Researcher: What surface does this minibinder cover? The target is a GGDEF domain-containing protein from an unclassified Marinobacter.

Target sequence: MRTYGGTGAGQPKAQAISFTDGLTQIPNRRQFDERIRDEWSRAGRHGQPLSLLLLDIDYFKSVNDRYGHLVGDDCLITVAAICAHEIQRSGDLLARFGGEEFAVLLPTTPEDGALQVAERLRQAIENATVYPGAQEAAVNLSVSVGVATVIPPPEETYDELIRRADEALYEAKGAGRNRVMAFRGAHTASADEP

Starting binder: LFLPFSSSGAWPEDEDYFYEAFARRLRANYRRRRRRRRRDDGDGDDDDDDDDADDARDERSIRRFVENLRRQFRRQREARERERRRQ

This is the structural model for those sequences.
Amino acid sequence: MRTYGGTGAGQPKAQAISFTDGLTQIPNRRQFDERIRDEWSRAGRHGQPLSLLLLDIDYFKSVNDRYGHLVGDDCLITVAAICAHEIQRSGDLLARFGGEEFAVLLPTTPEDGALQVAERLRQAIENATVYPGAQEAAVNLSVSVGVATVIPPPEETYDELIRRADEALYEAKGAGRNRVMAFRGAHTASADEP
Amino acid sequence: LFLPFSSSGAWPEDEDYFYEAFARRLRANYRRRRRRRRRDDGDGDDDDDDDDADDARDERSIRRFVENLRRQFRRQREARERERRRQ
């Protein structure tokens, strides 16, 4: 094999920093963090809504325990593919947020539009079937989704959008999973005090 | 060398590239599964005939997976169209 002009002093930069997830080939958490920072600033300047969806695969530990982590990896690949299929606008970002979590950032998108996208993703994943191999039964999946939308105020940072989406996701899991919840902040307080 | 998704992770313009990329990722993961299974069985050497049969089985499973995903996306698109007409 010829190495053209090869000095043999290959830079370890290829080992270093990646902005894509190696398993799913969608953006990783690092790319997400950079993008949400930029979109938060832009939305704040223009008085525009910014929406965030956080998705978490329901009972993912059980899938790994029953079928092994390599089947769990098939599930992650499948969820990423479905989300990529449903996310059509060039300004939107899909990222692997954590081990079994995905994030969808939707610039210039109000809450009702974000909820429509979230429900579309939830339904697509619920209808998906993972085939672990010729000898294994099909695996069915679902996700819980938290949605938060804000027009960024000057006194907050983008961490607040993440926190709100995460709280909504926690509520979705607590309400029975396989559902979309929007952040309501004061919604229980409103019910208490007419 | 083309990645299956844009830098934003959005759907590529060529639907065939999407499904080819999906199949490639599954194929890579199936190979990882076979290598780990062989290591766990304590046999590090490959038999070429066993590899060919395993490859053929994996390709059948991947083809079925891709076709079912195509069918699912079509059915969901059609269902959304029907619901929109009722409203």

Modeller: A largely helical face, including the target's Leu70, Asp74, Ile77, Ile82 and His85, and the loops around it. The binder meets it with two helices and an N-terminal loop. All structures and binding effects here are computed, not measured.

Researcher: What does histidine in place of the binder's Phe73 do?

Modeller: It brings a large predicted loss. Phe73, in the second helix, rests against the target's Ile82 and His85, and with histidine the binder cannot be placed reliably. A smaller, polar ring may suit this patch poorly.

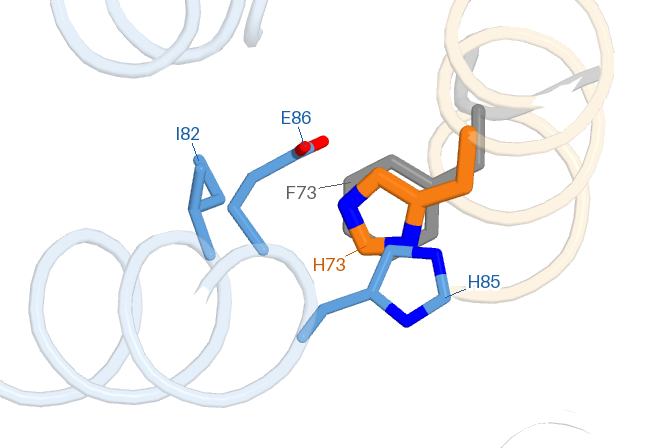
Histidine in place of Phe73 near target Ile82, His85 and Glu86, with the old side chain gray, the new one orange and target residues blue. Each close-up shows one of several predicted models, with close polar atoms joined by dashes; the description keeps to bonds found in a majority of the models.

Researcher: And valine in place of Ser8, tyrosine in place of Arg32 and lysine in place of Gln76?

Modeller: Together they are predicted to be strongly deleterious. Originally, loop residue Ser8 touches target Leu93 and shares a backbone hydrogen bond with Leu94. In the binder's helices, Arg32 forms a salt bridge with target Asp73, and Gln76 meets target Ala124. The variant has no dependable binding arrangement, and no single substitution can be blamed.

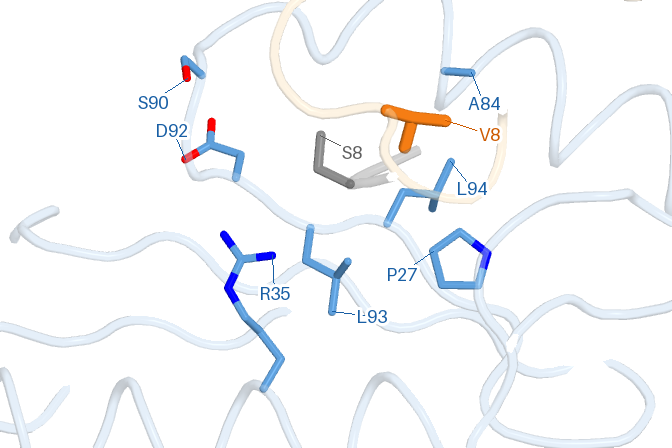
Valine in place of Ser8, near target Pro27, Leu93 and Leu94.

Researcher: What about glutamine in place of Phe73?

Modeller: That is a predicted loss, though milder than with histidine. The binder's placement is again uncertain. A flexible, polar amide probably cannot replace the phenyl ring against target Ile82 and His85.

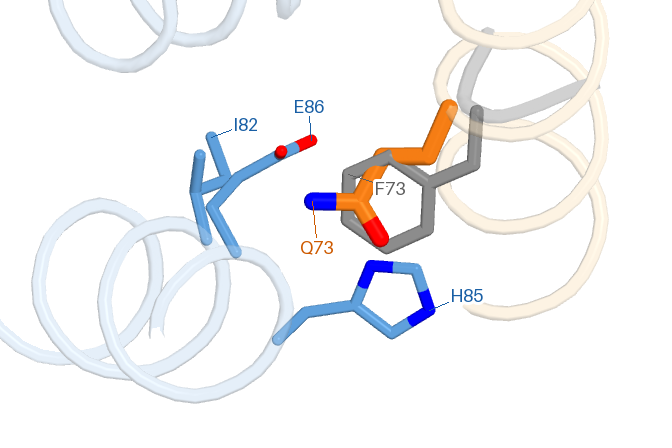
Glutamine in place of Phe73, near target Ile82, His85 and Glu86.

Researcher: How does threonine in place of Arg64 fare?

Modeller: It is predicted to be neutral. Arg64, in the second helix, leans on target Tyr131, whereas the shorter threonine makes no lasting contact. That interaction appears dispensable, and the starting design remains the running best.

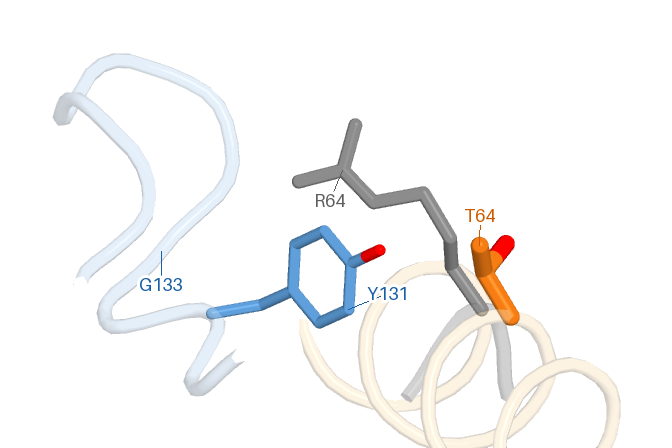
Threonine in place of Arg64, near target Tyr131 and Gly133.

Researcher: And valine in place of Phe5, in the loop?

Modeller: Essentially no change is predicted, so it is not kept. Valine gives up the ring's contacts with target Gln25, Ile26 and Ala84, and the binder shifts. Its Trp11 leaves target His85, while its Arg33 gains a hydrogen bond to the backbone of target Leu70, perhaps compensating.

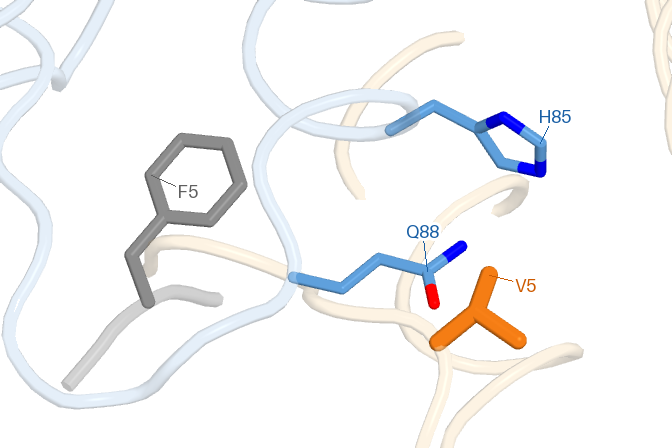
Valine in place of Phe5, near target His85 and Gln88, with the old binder overlaid on the new pose.

Researcher: What follows from phenylalanine in place of Ala10, histidine in place of Phe18 and methionine in place of Arg25?

Modeller: A predicted loss. Beforehand, loop residue Ala10 only grazes target Ala84 and Ile87. In the first helix, Phe18 covers target Ala81, and Arg25 lies along target Thr24, Gln25 and Ile77. The variant cannot be positioned with confidence, so the cause stays unresolved.

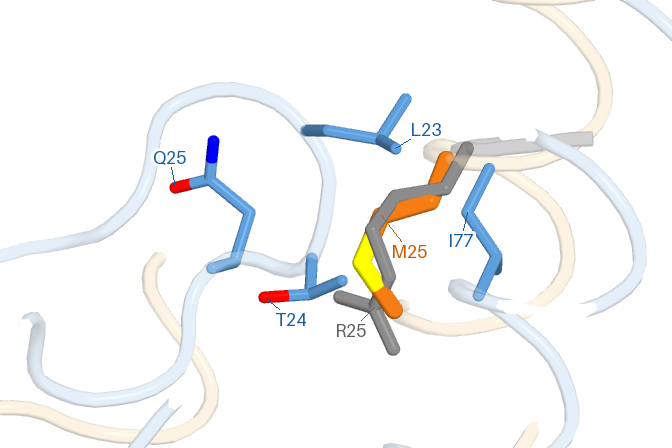
Methionine in place of Arg25, near target Thr24, Gln25 and Ile77.

Researcher: What about histidine in place of Asn29?

Modeller: This step is predicted to be strongly deleterious. From the first helix, Asn29 hydrogen-bonds to target Asp74 and the backbone of Leu70. Histidine leaves no trustworthy arrangement, suggesting that those bonds depend on the compact amide's reach and geometry.

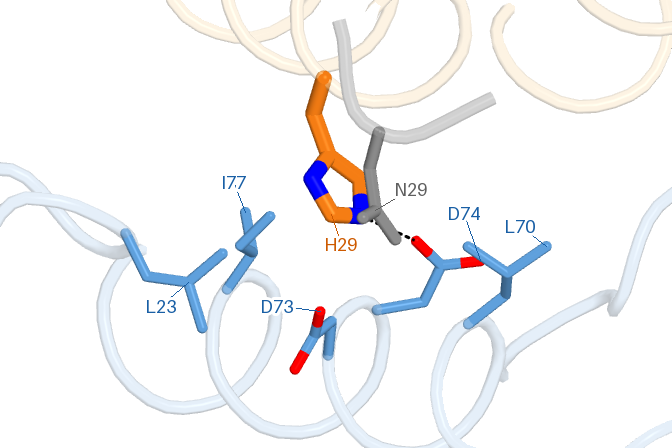
Histidine in place of Asn29, near target Leu70, Asp73 and Asp74.

Researcher: And tyrosine in place of Phe73?

Modeller: The predicted loss is large. Tyrosine adds only a hydroxyl to the ring that meets target Ile82 and His85, yet the binder's position becomes uncertain. Histidine, glutamine and tyrosine all introduce polar groups, so I infer that this patch prefers a wholly nonpolar partner.

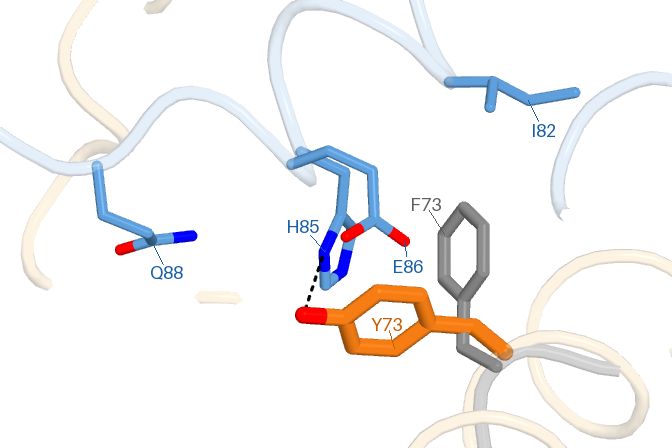
Tyrosine in place of Phe73, near target Ile82, His85, Glu86 and Gln88.

Researcher: What does lysine in place of Arg25 do?

Modeller: It is predicted to be neutral and is not carried forward. Lysine keeps the charge but only brushes target Leu23 and Ile77. Several binder contacts disappear, including Arg32's salt bridge to target Asp73, while Gln76 gains hydrogen bonds to target His85 and Glu86. These changes may balance out.

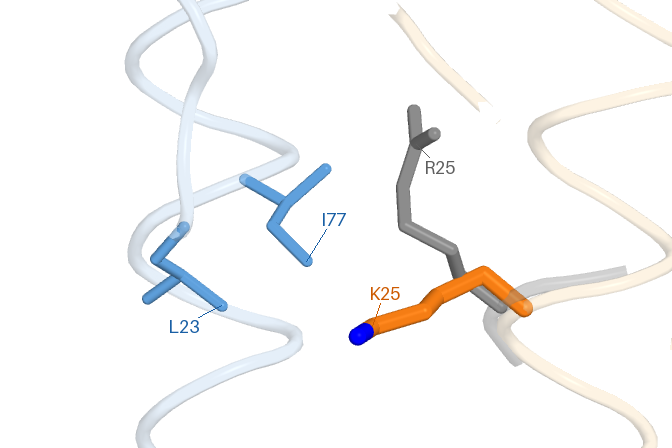
Lysine in place of Arg25, near target Leu23 and Ile77, with the old binder overlaid on the new pose.

Researcher: How about tyrosine in place of Gly9?

Modeller: That gives a predicted gain and becomes the running best. The loop glycine hardly reaches target Pro27, Ala84 and Leu94, whereas tyrosine settles against Pro27 and Leu93. Its ring plausibly covers nonpolar surface that glycine leaves open. Elsewhere, binder Phe18 picks up target His85, and binder Phe5 loses target Ala84.

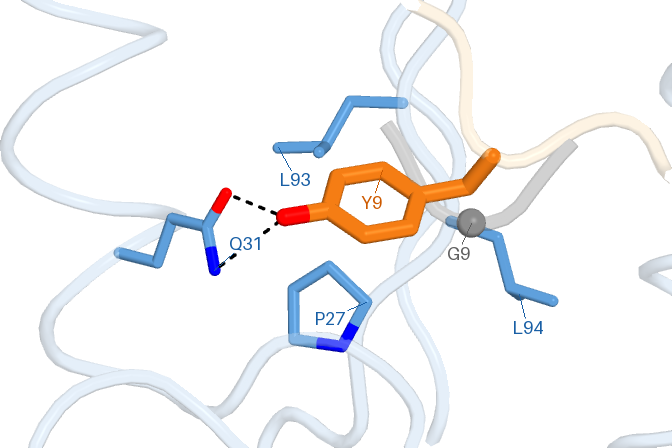
Tyrosine in place of Gly9, near target Pro27, Leu93 and Leu94.

Researcher: And asparagine in place of Arg25, serine in place of Arg57 and isoleucine in place of Leu69?

Modeller: The combination is predicted to be deleterious. Asn25 keeps target Gln25 but loses Ile77. In the second helix, position 57 has no stable contact either way, and Ile69 merely skims target Thr78 where leucine sat against Ile82. Reduced packing is a plausible cause, but the substitutions' effects cannot be separated.

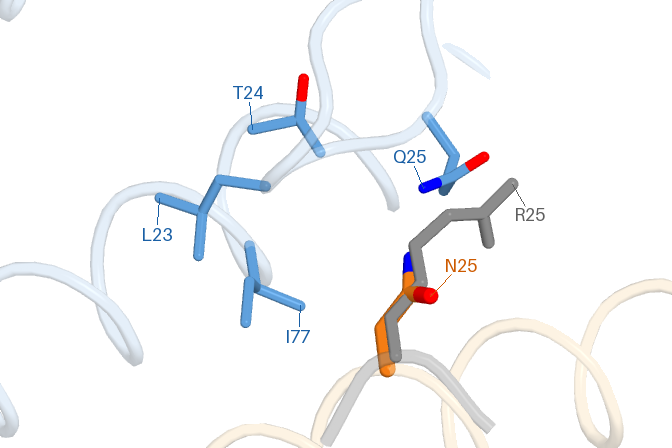
Asparagine in place of Arg25, near target Gln25 and Ile77.

Researcher: What happens with histidine in place of Arg33?

Modeller: It is predicted to be beneficial and joins Tyr9 in the running best. This first-helix position stays against target Leu70 but gives up its salt bridge to Asp74. The binder shifts, bringing its Tyr30 and Phe65 onto target Asp74, while Phe65 leaves target Thr78. The new packing may outweigh the lost charge pair.

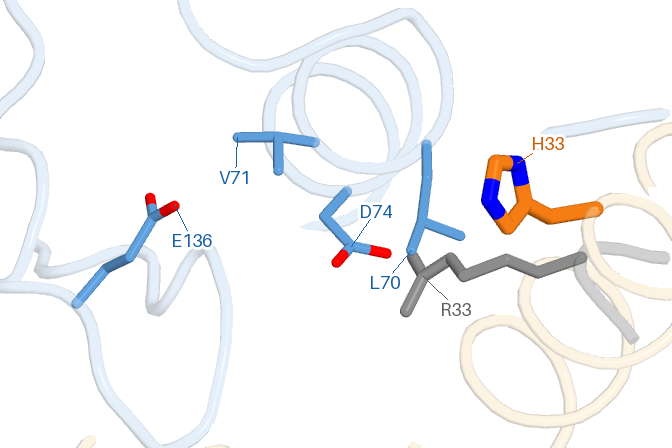
Histidine in place of Arg33, near target Leu70, Val71 and Asp74.

Researcher: And arginine in place of Asn29?

Modeller: A loss is predicted. Arginine forms salt bridges with target Asp73 and Asp74, but sacrifices asparagine's hydrogen bond to the Leu70 backbone and its contact with Ile77. The binder moves, its Phe18 leaving target His85 and its Arg25 leaving target Ile77. As with histidine here, a larger side chain seems to fit poorly, even with complementary charge.

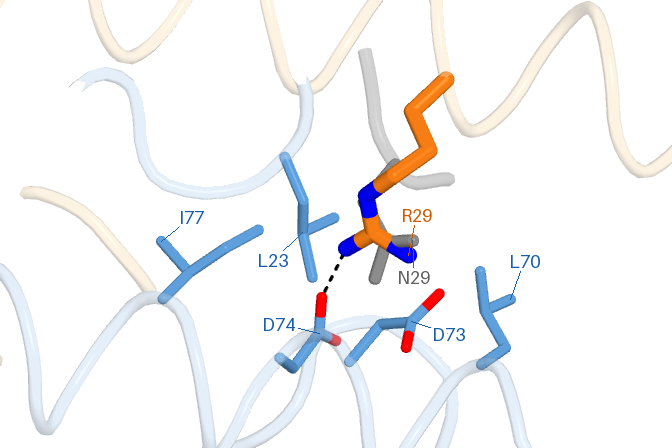
Arginine in place of Asn29, near target Leu70, Asp73, Asp74 and Ile77.

Researcher: What of alanine in place of Ser6, arginine in place of Ser7 and threonine in place of Ser61?

Modeller: This step yields a predicted gain, and all three enter the running best. None of these serines holds a steady contact just beforehand. In the loop, Ala6 still makes none, and Arg7 just reaches target Ser90. In the second helix, Thr61, with its extra methyl group, touches target Gly133 and hydrogen-bonds to the Ala134 backbone. Binder Arg64 also gains hydrogen bonds to the backbone of both residues. A closer fit to this target loop may help, but no substitution earns the credit alone.

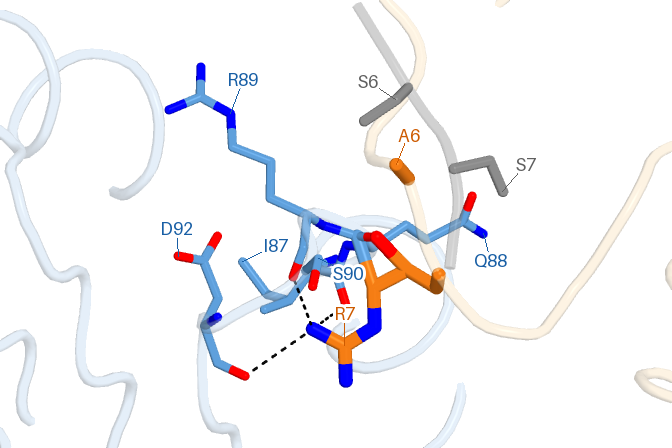
Arginine in place of Ser7 and alanine in place of Ser6, near target Gln88, Arg89 and Ser90, with the old binder overlaid on the new pose.

Researcher: How does histidine in place of Leu69 fare?

Modeller: It is predicted to be strongly deleterious. The binder's leucine nestles against target Ile82, and with histidine no reliable placement emerges. A polar ring is probably a poor match for that hydrocarbon side chain.

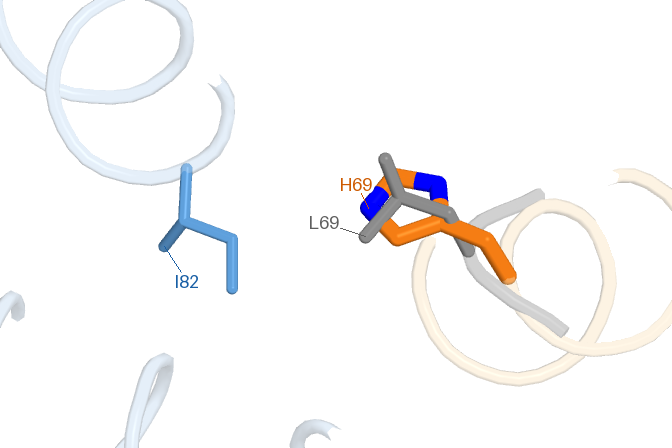
Histidine in place of Leu69, near target Ile82, with the variant overlaid on the earlier design's pose.

Researcher: And valine in place of Leu69?

Modeller: This too is a large predicted loss. Valine loses target Ile82, the binder shifts, and its Arg64 drops contacts with target Gly133, Ala134 and Glu136. Being nonpolar is apparently insufficient. Leucine's reach and shape seem to matter, consistent with isoleucine also missing Ile82 in the earlier combination.

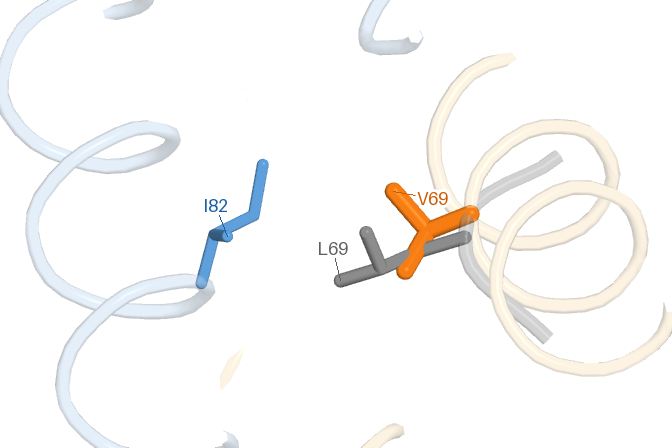
Valine in place of Leu69, near target Ile82.

Researcher: What about threonine in place of Leu1, leucine in place of Phe2 and arginine in place of Asn29?

Modeller: Together they bring a large predicted loss. The two N-terminal positions have no persistent contact before or after. Arg29 again trades asparagine's hydrogen bonds for salt bridges to target Asp73 and Asp74. As the binder moves, its Phe18 leaves target Ala81 and His85, and its Phe22 leaves target Thr78. Arginine probably contributes, given its result alone, but the other substitutions may too.

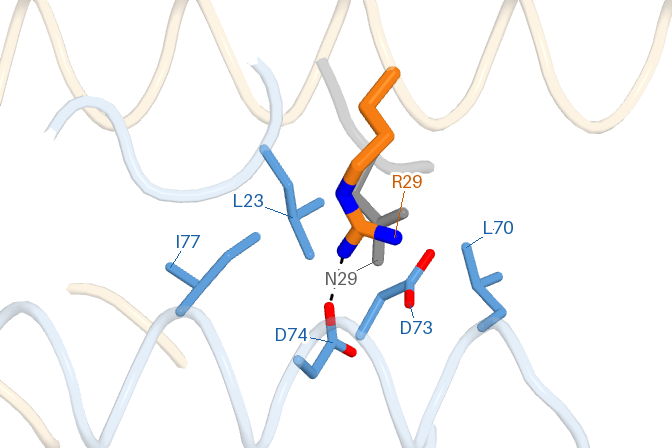
Arginine in place of Asn29, near target Leu23, Asp73, Asp74 and Ile77.

Researcher: And methionine in place of Arg64?

Modeller: The prediction is neutral, so arginine stays. Methionine still lies against target Tyr131 but cannot make arginine's hydrogen bonds to the backbone of Gly133, Ala134 and Glu136. Binder Thr61 also lets go of that loop, while binder Trp11 gains target Gln88. The contacts do not readily explain why so little changes, though threonine at 64 is also predicted to be neutral in the starting design.

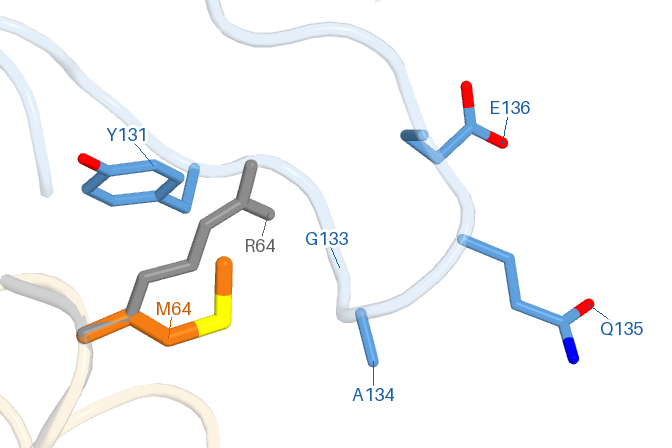
Methionine in place of Arg64, near target Tyr131, Gly133, Ala134 and Glu136.

Researcher: Which design comes out best overall?

Modeller: The one carrying Ala6, Arg7, Tyr9, His33 and Thr61. It shows a large predicted gain over the start, with a confidently modelled interface.

Its sequence is: LFLPFARSYAWPEDEDYFYEAFARRLRANYRRHRRRRRRDDGDGDDDDDDDDADDARDERTIRRFVENLRRQFRRQREARERERRRQ

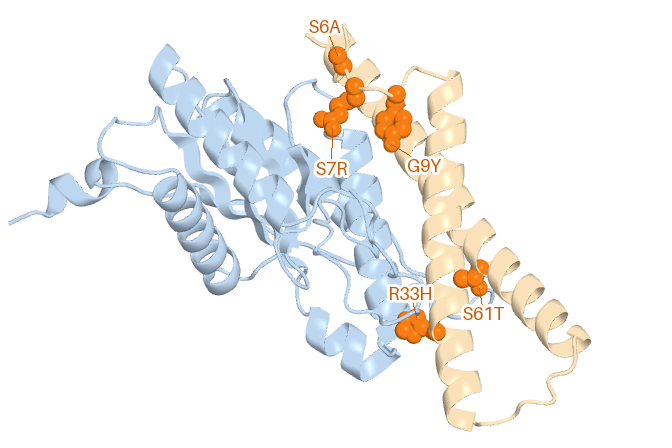
The whole final complex, with the target pale blue, the binder pale orange and side chains that differ from the start as orange spheres.

Researcher: So what does this target want from a binder?

Modeller: The predictions most clearly favor well-fitted nonpolar side chains around target Ile82 and His85, namely the binder's Leu69 and Phe73, and a compact hydrogen-bonding Asn29 beside target Leu70 and Asp74. Binder Phe18, Phe22, Leu26 and Phe65 supply further modelled packing, though none is substituted alone.

They also favor tyrosine at binder position 9, histidine at 33, and Ala6, Arg7 and Thr61 as a set. Position 64 is tolerant, 5 accepts valine and 25 accepts lysine. They disfavor polar groups at 73, a shorter or polar side chain at 69, and bulkier residues at 29, even one that adds salt bridges.